# Shaping a minibinder for a small secreted protein

The target was a small secreted protein, or possibly one domain of it. Its binding site spanned several strands and neighbouring loops, with aromatic side chains set among small and polar ones.

Target sequence: MKFSLAFVAAVLSASSAAADPAADTQVASMMAATPQWTIKGLKRVCDKPNTTCTWTFGIDAHKGAVTNCKYVVKGAKASTKNGGPSKCGDYTITSGWSGQFGPGQGFTVLSVVNKNRQIVYPGYTDKQVSSGKVVKPDQSYAPQSLPK

The binder began as this helical, 75-residue design: QQKYSNPTDRRDREVLVFIIEKVLGIPEEKLSPAQEKLVDKMVEEAQELAKKEGLTMIEAAIKVHPKYAVKILEQ

Modelled complex:
């Protein structure tokens, strides 16, 4: 299965995508910011045997209600496992973990994609999430369109 | 490759290549020359951010890769 080349060429400069008529008296350089998705209140809690890790977070696309997610990864040494796909409202969540750089250097990259094929790639180190406390500050990402 | 003659630079590149493979599904051996140039720039930017902010290379790569993922898809 091949992944499509970038469908996102013009989207990267989309920070100018929403010309607001009320801003006609301002420099047009006040580009209407493409709404970012904020991953709110993210934490990961693993059980003591490390057979279940639960990621809890909100997805705030700034276009309605926050979508609250409970994303579960199971398996022996669950904190080191890949996960998904799992559904959360209109979103699908996957995750990949890397430990190839040795102890204490683990990290996870998530993908969060909506049904319109817009996606963000939040990333968290093991050090950020190992306490089970909420990661602060909340992280925001400009969604990108997945290519075909 | 001459740019990555030093083992630390090779390891730093491996962090970014792993992320790009995970994020975009493009294994290292399938990167085009234009995409390889973008990986080089991404590594440089992540290295600079790590120095500037006292981050590990992994932490810097997590911050830097999203904008480069999009640029790589454009190739």
């Amino acid at each position: 299965m091949k992944f499509s080349l970038a469908f996102v060429a013009a989207v990267l400069s989309a920070s100018s995508a929403a010309a607001d008529p009320a801003a006609d008296t301002q420099v047009a350089s006040m580009m209407a910011a493409t709404p970012q998705w904020t991953i709110k209140g993210l934490k990961r809690v693993c059980d003591k045997p490390n057979t279940t890790c639960t990621w809890t977070f909100g997805i705030d696309a700034h276009k309605g209600a926050v979508t609250n997610c409970k994303y579960v990864v199971k398996g022996a040494k669950a904190s080191t496992k890949n996960g998904g796909p799992s559904k959360c409202g209109d979103y699908t969540i996957t995750s990949g973990w890397s430990g190839q750089f040795g102890p204490g250097q683990g990290f996870t990259v998530l993908s969060v994609v909506n049904k319109n094929r817009q996606i963000v790639y939040p990333g968290y180190t093991d050090k950020q999430v190992s306490s089970g406390k909420v990661v602060k500050p909340d992280q925001s990402y400009a969604p990108q369109s997945l290519p075909k | 490759q001459q740019k990555y003659s030093n083992p630390t630079d090779r390891r730093d590149r491996e962090v970014l290549v792993f992320i790009i493979e995970k994020v975009l599904g493009i294994p290292e051996e399938k990167l085009s020359p234009a995409q390889e140039k973008l990986v080089d720039k991404m590594v440089e930017e992540a290295q600079e951010l790590a120095k500037k902010e006292g981050l590990t290379m992994i932490e810097a790569a997590i911050k830097v890769h999203p904008k480069y993922a999009v640029k790589i898809l454009e190739q």

At each step, a script changed the working design, meaning the best one so far, and the variant was compared with it. All structures and outcomes here were computed rather than measured, so real binding may differ.

## The two helices facing the target

Once valine 23 to isoleucine and glutamate 74 to methionine were introduced, the design became a weaker binder in the prediction. Val23, on the binder's first helix, had rested against the target's Val109 and Tyr121, while Glu74, on the third, had no lasting contact. The variant could not be placed reliably. Isoleucine's extra carbon may have crowded the site, but either change could have been responsible.

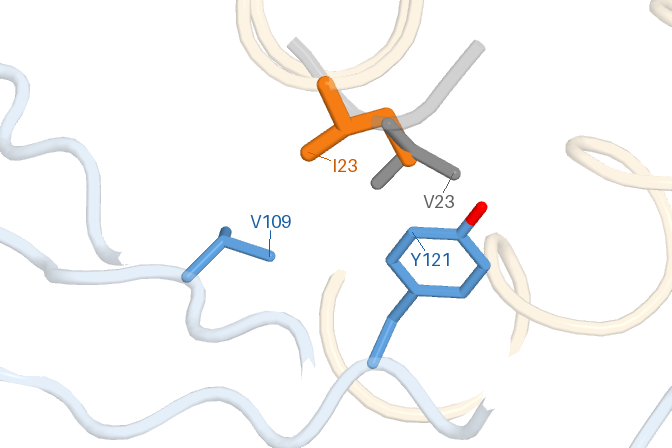
Valine 23 to isoleucine near the target's Val109 and Tyr121, with the old side chain gray, the new one orange and target residues blue. In every panel, a dashed line is a polar contact in that particular model; the text follows the consensus of the predictions, so the two can differ.

With isoleucine 58 to leucine and glutamate 59 to asparagine swapped in, predicted binding ended up far weaker. On the third helix, Ile58 had nestled among the target's Phe101, Gln105 and Phe107, whereas Glu59 only grazed Thr125. Leucine branches farther from the backbone and might fit those rings less well, but the changes came together and the new binding position was uncertain.

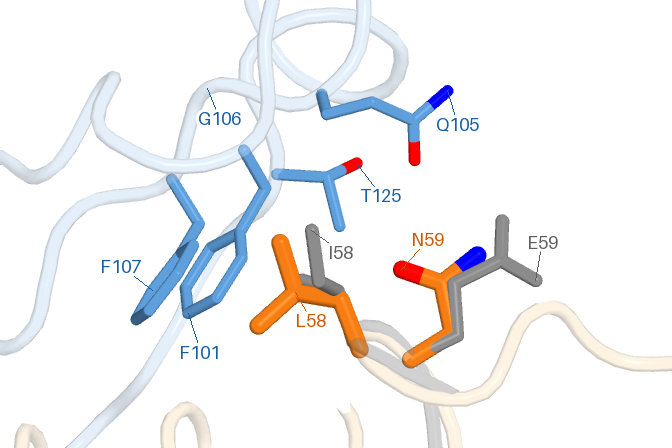
Isoleucine 58 to leucine and glutamate 59 to asparagine, overlaid on the earlier pose beside the target's Phe101, Phe107 and Thr125.

The computed verdict on glutamate 14 to tyrosine was a loss. Glu14, in the first helix, had leaned on the target's Phe101. Aromatic rings can pair favorably, but only at suitable angles, and no dependable complex emerged to show what the tyrosine did.

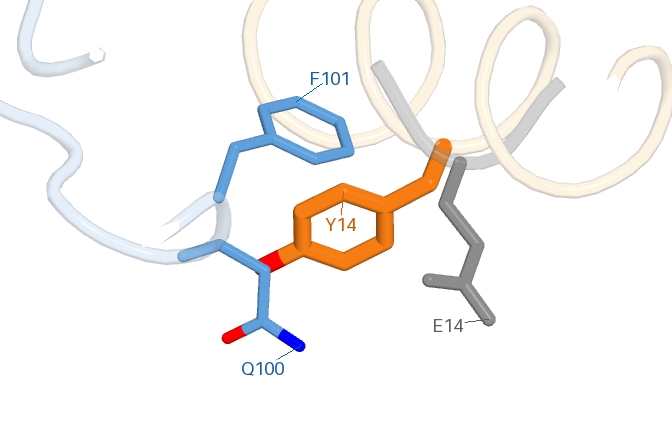
Glutamate 14 to tyrosine beside the target's Gln100 and Phe101.

A third-helix change, glutamate 59 to leucine, weakened predicted binding. Glu59 had only brushed the target's Thr125, and the variant's placement was unclear. A greasy side chain may have had little to gain at this polar edge.

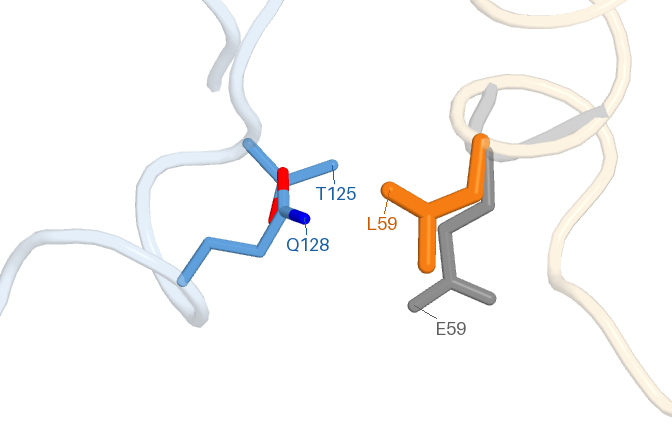
Glutamate 59 to leucine, overlaid on the earlier pose near the target's Thr125 and Gln128.

Once arginine 11 to valine and glutamine 75 to tyrosine went in, modelled binding became weaker. Arg11, in the first helix, had lain against the target's Phe101, while Gln75, at the binder's tip, had no regular partner. Valine may have lacked arginine's reach, though two changes and an unreliable pose left the cause open.

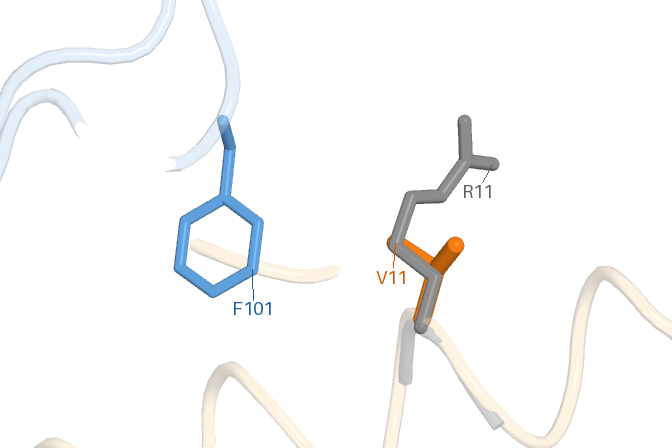
Arginine 11 to valine, overlaid on the earlier pose next to the target's Phe101.

Swapping isoleucine 62 to alanine left a binder expected to hold less tightly. From the third helix, Ile62 had covered the target's Phe107, Gly123 and Tyr124. The variant had no trustworthy pose, but a lone methyl group probably could not fill the same space.

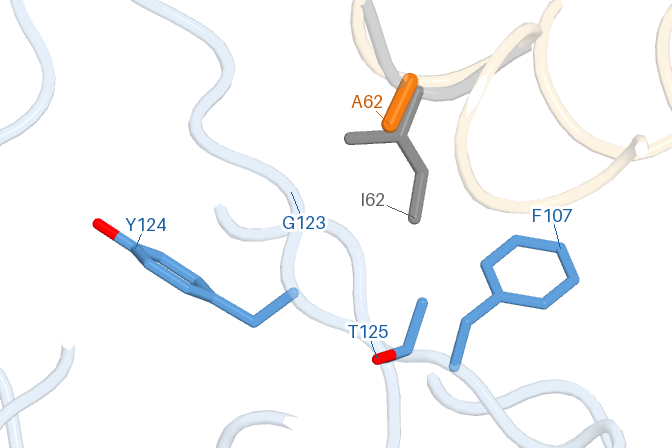
Isoleucine 62 to alanine, overlaid on the earlier pose by the target's Phe107, Gly123 and Tyr124.

For valine 15 to asparagine, the prediction was a loss. Val15 had offered the target's Phe101 a nonpolar patch of the first helix. No convincing arrangement was found with asparagine, whose amide would likely be costly to bury against a ring.

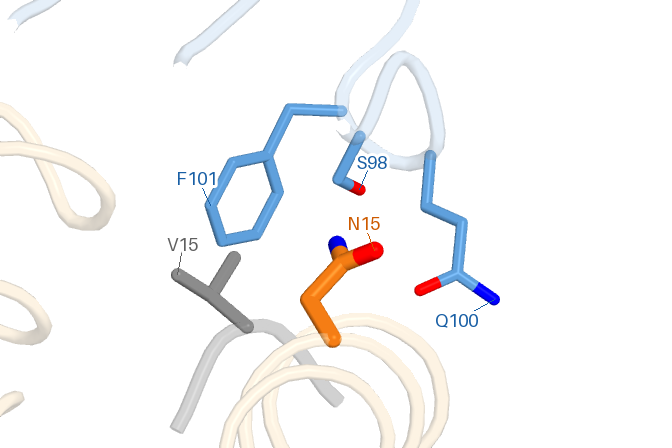
Valine 15 to asparagine near the target's Ser98, Gln100 and Phe101.

## Around the target's Tyr121 and Gln144

Late in the third helix, valine 70 to alanine reduced the expected affinity. Val70 had touched the target's Gln144, in a loop. Alanine may have been too short to keep that contact, although the modelled complex was too uncertain to tell.

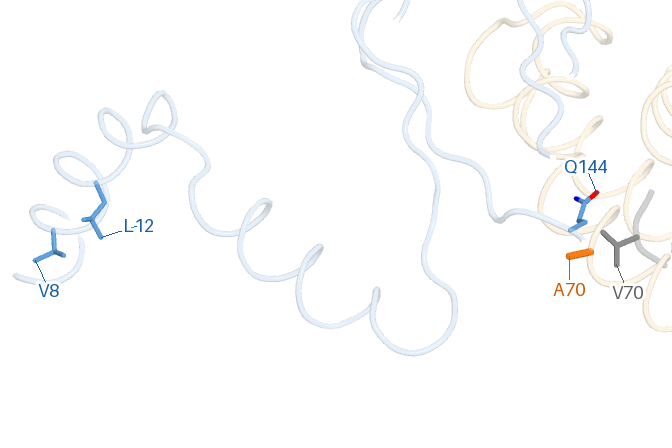
Valine 70 to alanine with the target's Val8, Leu12 and Gln144.

Once leucine 24 to proline was introduced, predicted binding became weaker. Leu24 had only skimmed the target's Tyr121, and the variant could not be positioned with confidence. Proline lacks the backbone hydrogen that helices rely on, so it may have distorted the first helix. The starting sequence remained the working design.

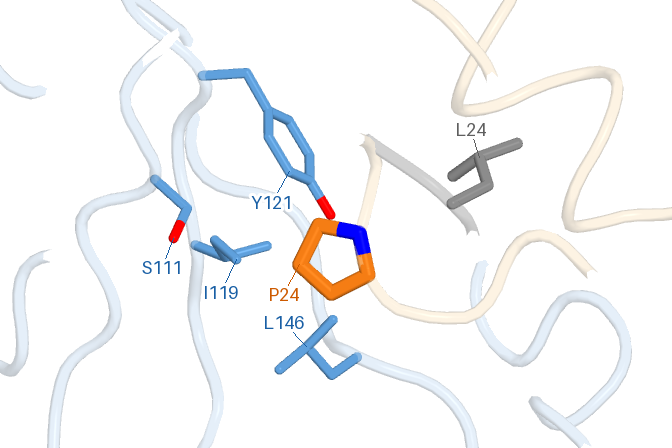
Leucine 24 to proline, overlaid on the earlier pose near the target's Ile119, Tyr121 and Leu146.

With proline 66 to glutamine swapped in, the binder ended up stronger in the prediction and became the working design. Pro66, in the third helix, had made no consistent contact. Gln66 lay against the target's Val120 and Tyr141, hydrogen bonded to the backbone of Tyr121 and Ala142, and used its own backbone to bond with Gln144.

The binder also shifted. Its Val70 and Glu74 met the target's Ser145 and Pro147, respectively, while its Phe18 left Phe107 and its Ile62 left Tyr124. The gain plausibly came from the new hydrogen bonds, from relieving the helix of a proline, or from both.

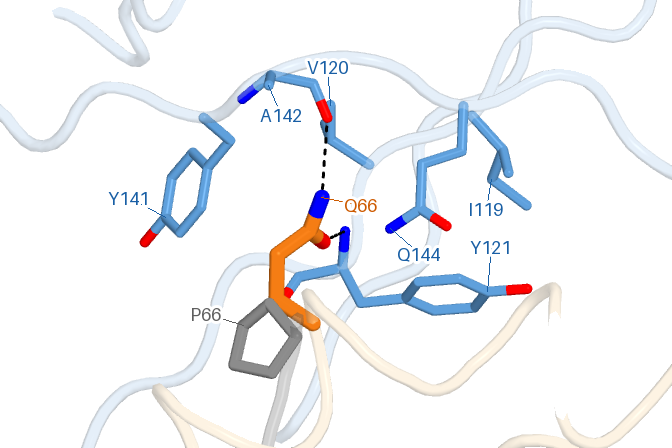
Proline 66 to glutamine among the target's Val120, Tyr121, Tyr141, Ala142 and Gln144.

The computed result for lysine 67 to serine was a loss. Both residues made only glancing contact with the target's Gln144, but the binder moved. Its Gln66 lost the contact with Val120 and the bond to Ala142, and its Leu24 came off Tyr121. Although binder residues Phe18 and Gln66 gained packing against Phe107 and Tyr121, respectively, the disturbance around the glutamine may have cost more.

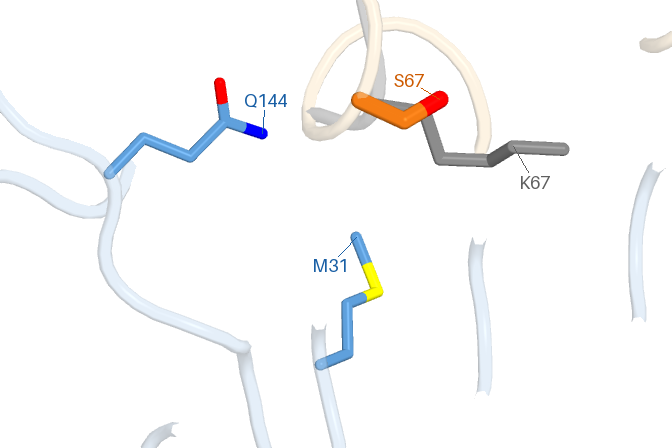
Lysine 67 to serine near the target's Met31 and Gln144, with the old binder overlaid on the new pose.

## From the target's Gly96 to Val109

In the first helix, phenylalanine 18 to threonine greatly strengthened predicted binding, and the change was kept. In the working design, Phe18 had pressed against the target's Ser98, Gln100 and Phe101. Thr18 still touched Gln100 and Phe101 and added a hydrogen bond to Gln100, while the binder's Lys22 settled against Trp97. A small hydroxyl-bearing side chain seemed to suit this partly polar spot better than a bulky ring.

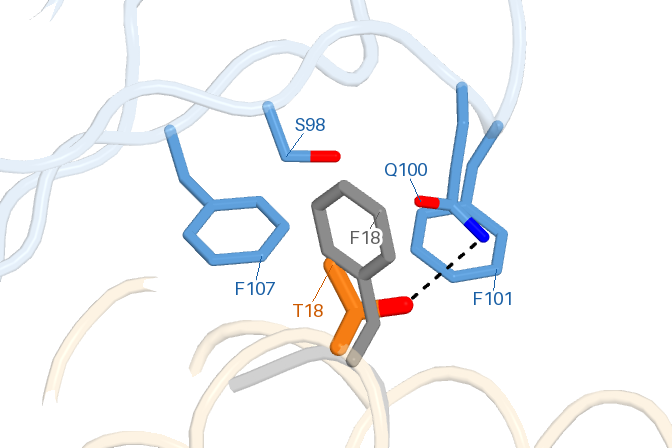
Phenylalanine 18 to threonine beside the target's Ser98, Gln100, Phe101 and Phe107.

Once aspartate 12 to asparagine and isoleucine 19 to methionine were introduced, modelled binding became tighter, and both first-helix changes were carried forward. Ile19 had been touching only the target's Phe107, whereas Met19 stretched across Gly96, Trp97, Ser98, Phe107 and Val109. Asn12 just grazed the target's Phe101, where Asp12 had made no stable contact.

Nearby, the binder's Arg11 picked up Phe101 and its Val15 picked up Gln100 and Phe107. Its Glu14 and Thr18 let go of Phe101, and its Lys22 stopped resting on Trp97. Methionine's flexible reach over the strands was an attractive explanation, but this step did not separate the two changes.

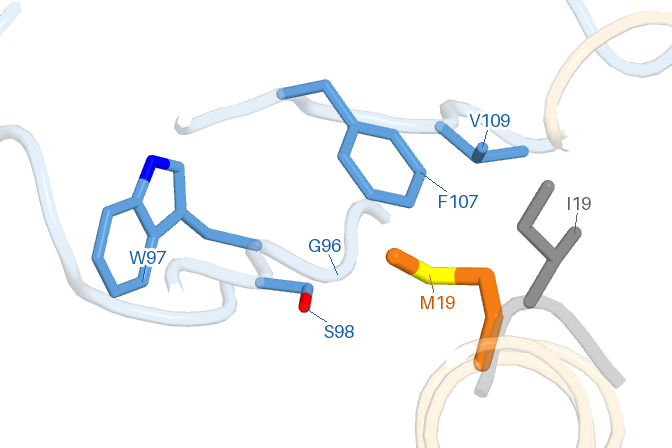
Isoleucine 19 to methionine with the target's Gly96, Trp97, Ser98, Phe107 and Val109.

Swapping methionine 19 to serine and isoleucine 58 to lysine left predicted binding far weaker. Met19 had spanned that strand surface, and Ile58 had contacted the target's Phe101, Gln105, Phe107 and Thr125. No reliable pose remained. Serine removed nonpolar bulk and lysine brought a charge toward a largely nonpolar patch, so either could have done the damage.

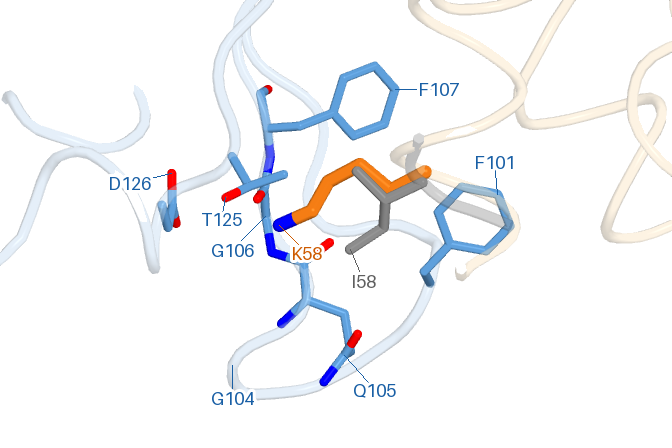
Isoleucine 58 to lysine, overlaid on the earlier pose by the target's Phe101, Gln105, Phe107 and Thr125.

The prediction for valine 15 to leucine was a loss. Leu15 kept valine's contacts with the target's Phe101 and Phe107 but dropped Gln100. The binder shifted, pulling its Met19 off Gly96, Ser98 and Val109, though its Lys22 gained Trp97 and Ser98. Together with the earlier asparagine, this suggested that position 15 needed to be both nonpolar and compact.

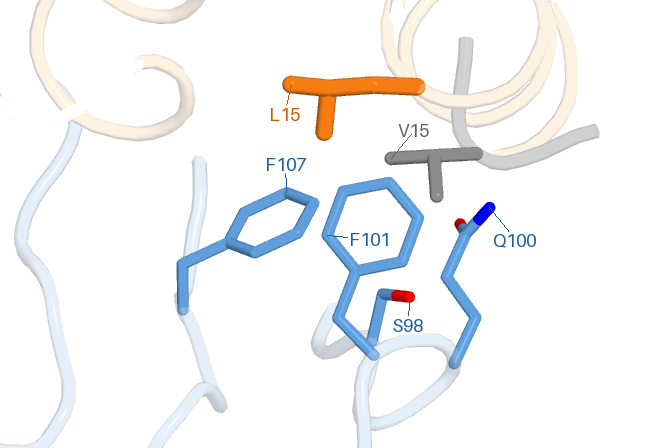
Valine 15 to leucine near the target's Gln100, Phe101 and Phe107.

One helical turn along, threonine 18 to leucine sharply weakened expected binding. Leu18 touched the target's Ser98, Gln100, Phe101 and Phe107, but could not make threonine's hydrogen bond to Gln100. The binder's Arg11 lost Phe101 and its Val15 lost Gln100 and Phe107, while its Glu14 and Lys22 gained Phe101 and Ser98, respectively. As with phenylalanine, broader nonpolar contact here appeared a poor substitute for a small polar group.

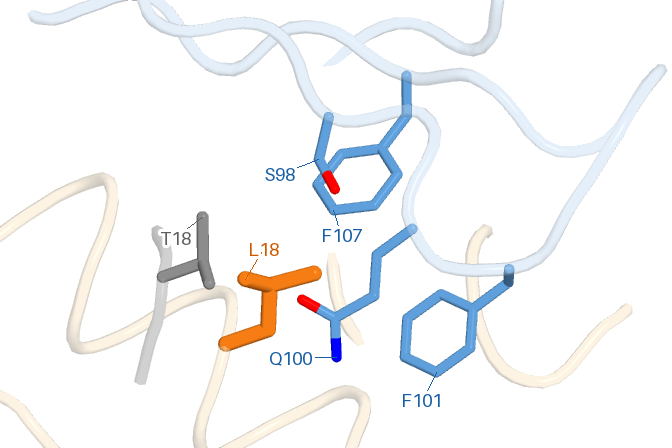
Threonine 18 to leucine beside the target's Ser98, Gln100, Phe101 and Phe107.

Once lysine 22 to methionine and valine 70 to arginine went in, the design became a weaker binder in the model. Lys22 had touched the target's Asn82 and hydrogen bonded to the backbone of Trp97. Met22 instead lay over Gly96, Trp97, Ser98, Phe107 and Val109, with a backbone-to-backbone bond to the target's Leu5. Arg70 traded valine's packing against the target's Gln144 for backbone-mediated hydrogen bonds with Gln144 and Ser145.

As the binder moved, its Val15 lost Gln100 and Phe107 and its Thr18 stopped packing against Gln100, though Glu14 and Thr18 both reached the target's Phe101. Met22 may have competed for the patch Met19 already covered, but the arginine could also have contributed.

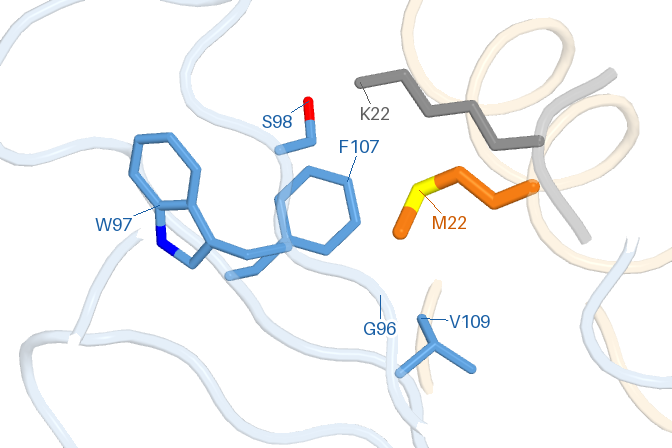
Lysine 22 to methionine near the target's Gly96, Trp97, Ser98, Phe107 and Val109, with the old binder overlaid on the new pose.

## The whole interface

The best design combined proline 66 to glutamine, phenylalanine 18 to threonine, aspartate 12 to asparagine and isoleucine 19 to methionine. It was predicted to bind far better than the start, with a confidently modelled interface.

Final sequence: QQKYSNPTDRRNREVLVTMIEKVLGIPEEKLSPAQEKLVDKMVEEAQELAKKEGLTMIEAAIKVHQKYAVKILEQ

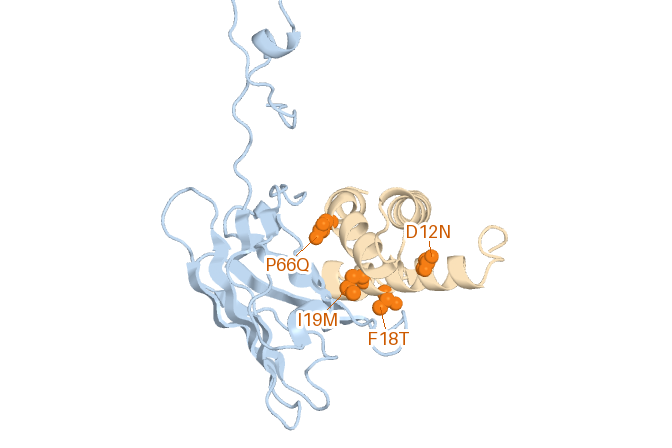
The final complex, with the target pale blue, the binder pale orange and side chains that differ from the start as orange spheres.

The predictions favored a closely fitted nonpolar surface over the target's Phe101, Phe107 and Val109. On the binder, that meant compact valine at 15 and isoleucine at 62, along with flexible methionine at 19, valine at 23 and isoleucine at 58, though those three were only tested in paired changes. Around this core, they favored threonine at 18 to hydrogen bond with the target's Gln100, glutamine at 66 to bond with the backbone at Tyr121, and valine at 70 against Gln144.

They argued against large nonpolar residues at binder position 18, added bulk or polarity at 15, trimming 62 or 70 to alanine, and proline at helical positions 24 and 66. Even the binder's lightly engaged Glu59 and Lys67 fared better left alone, and touching more of the target did not by itself improve predicted binding.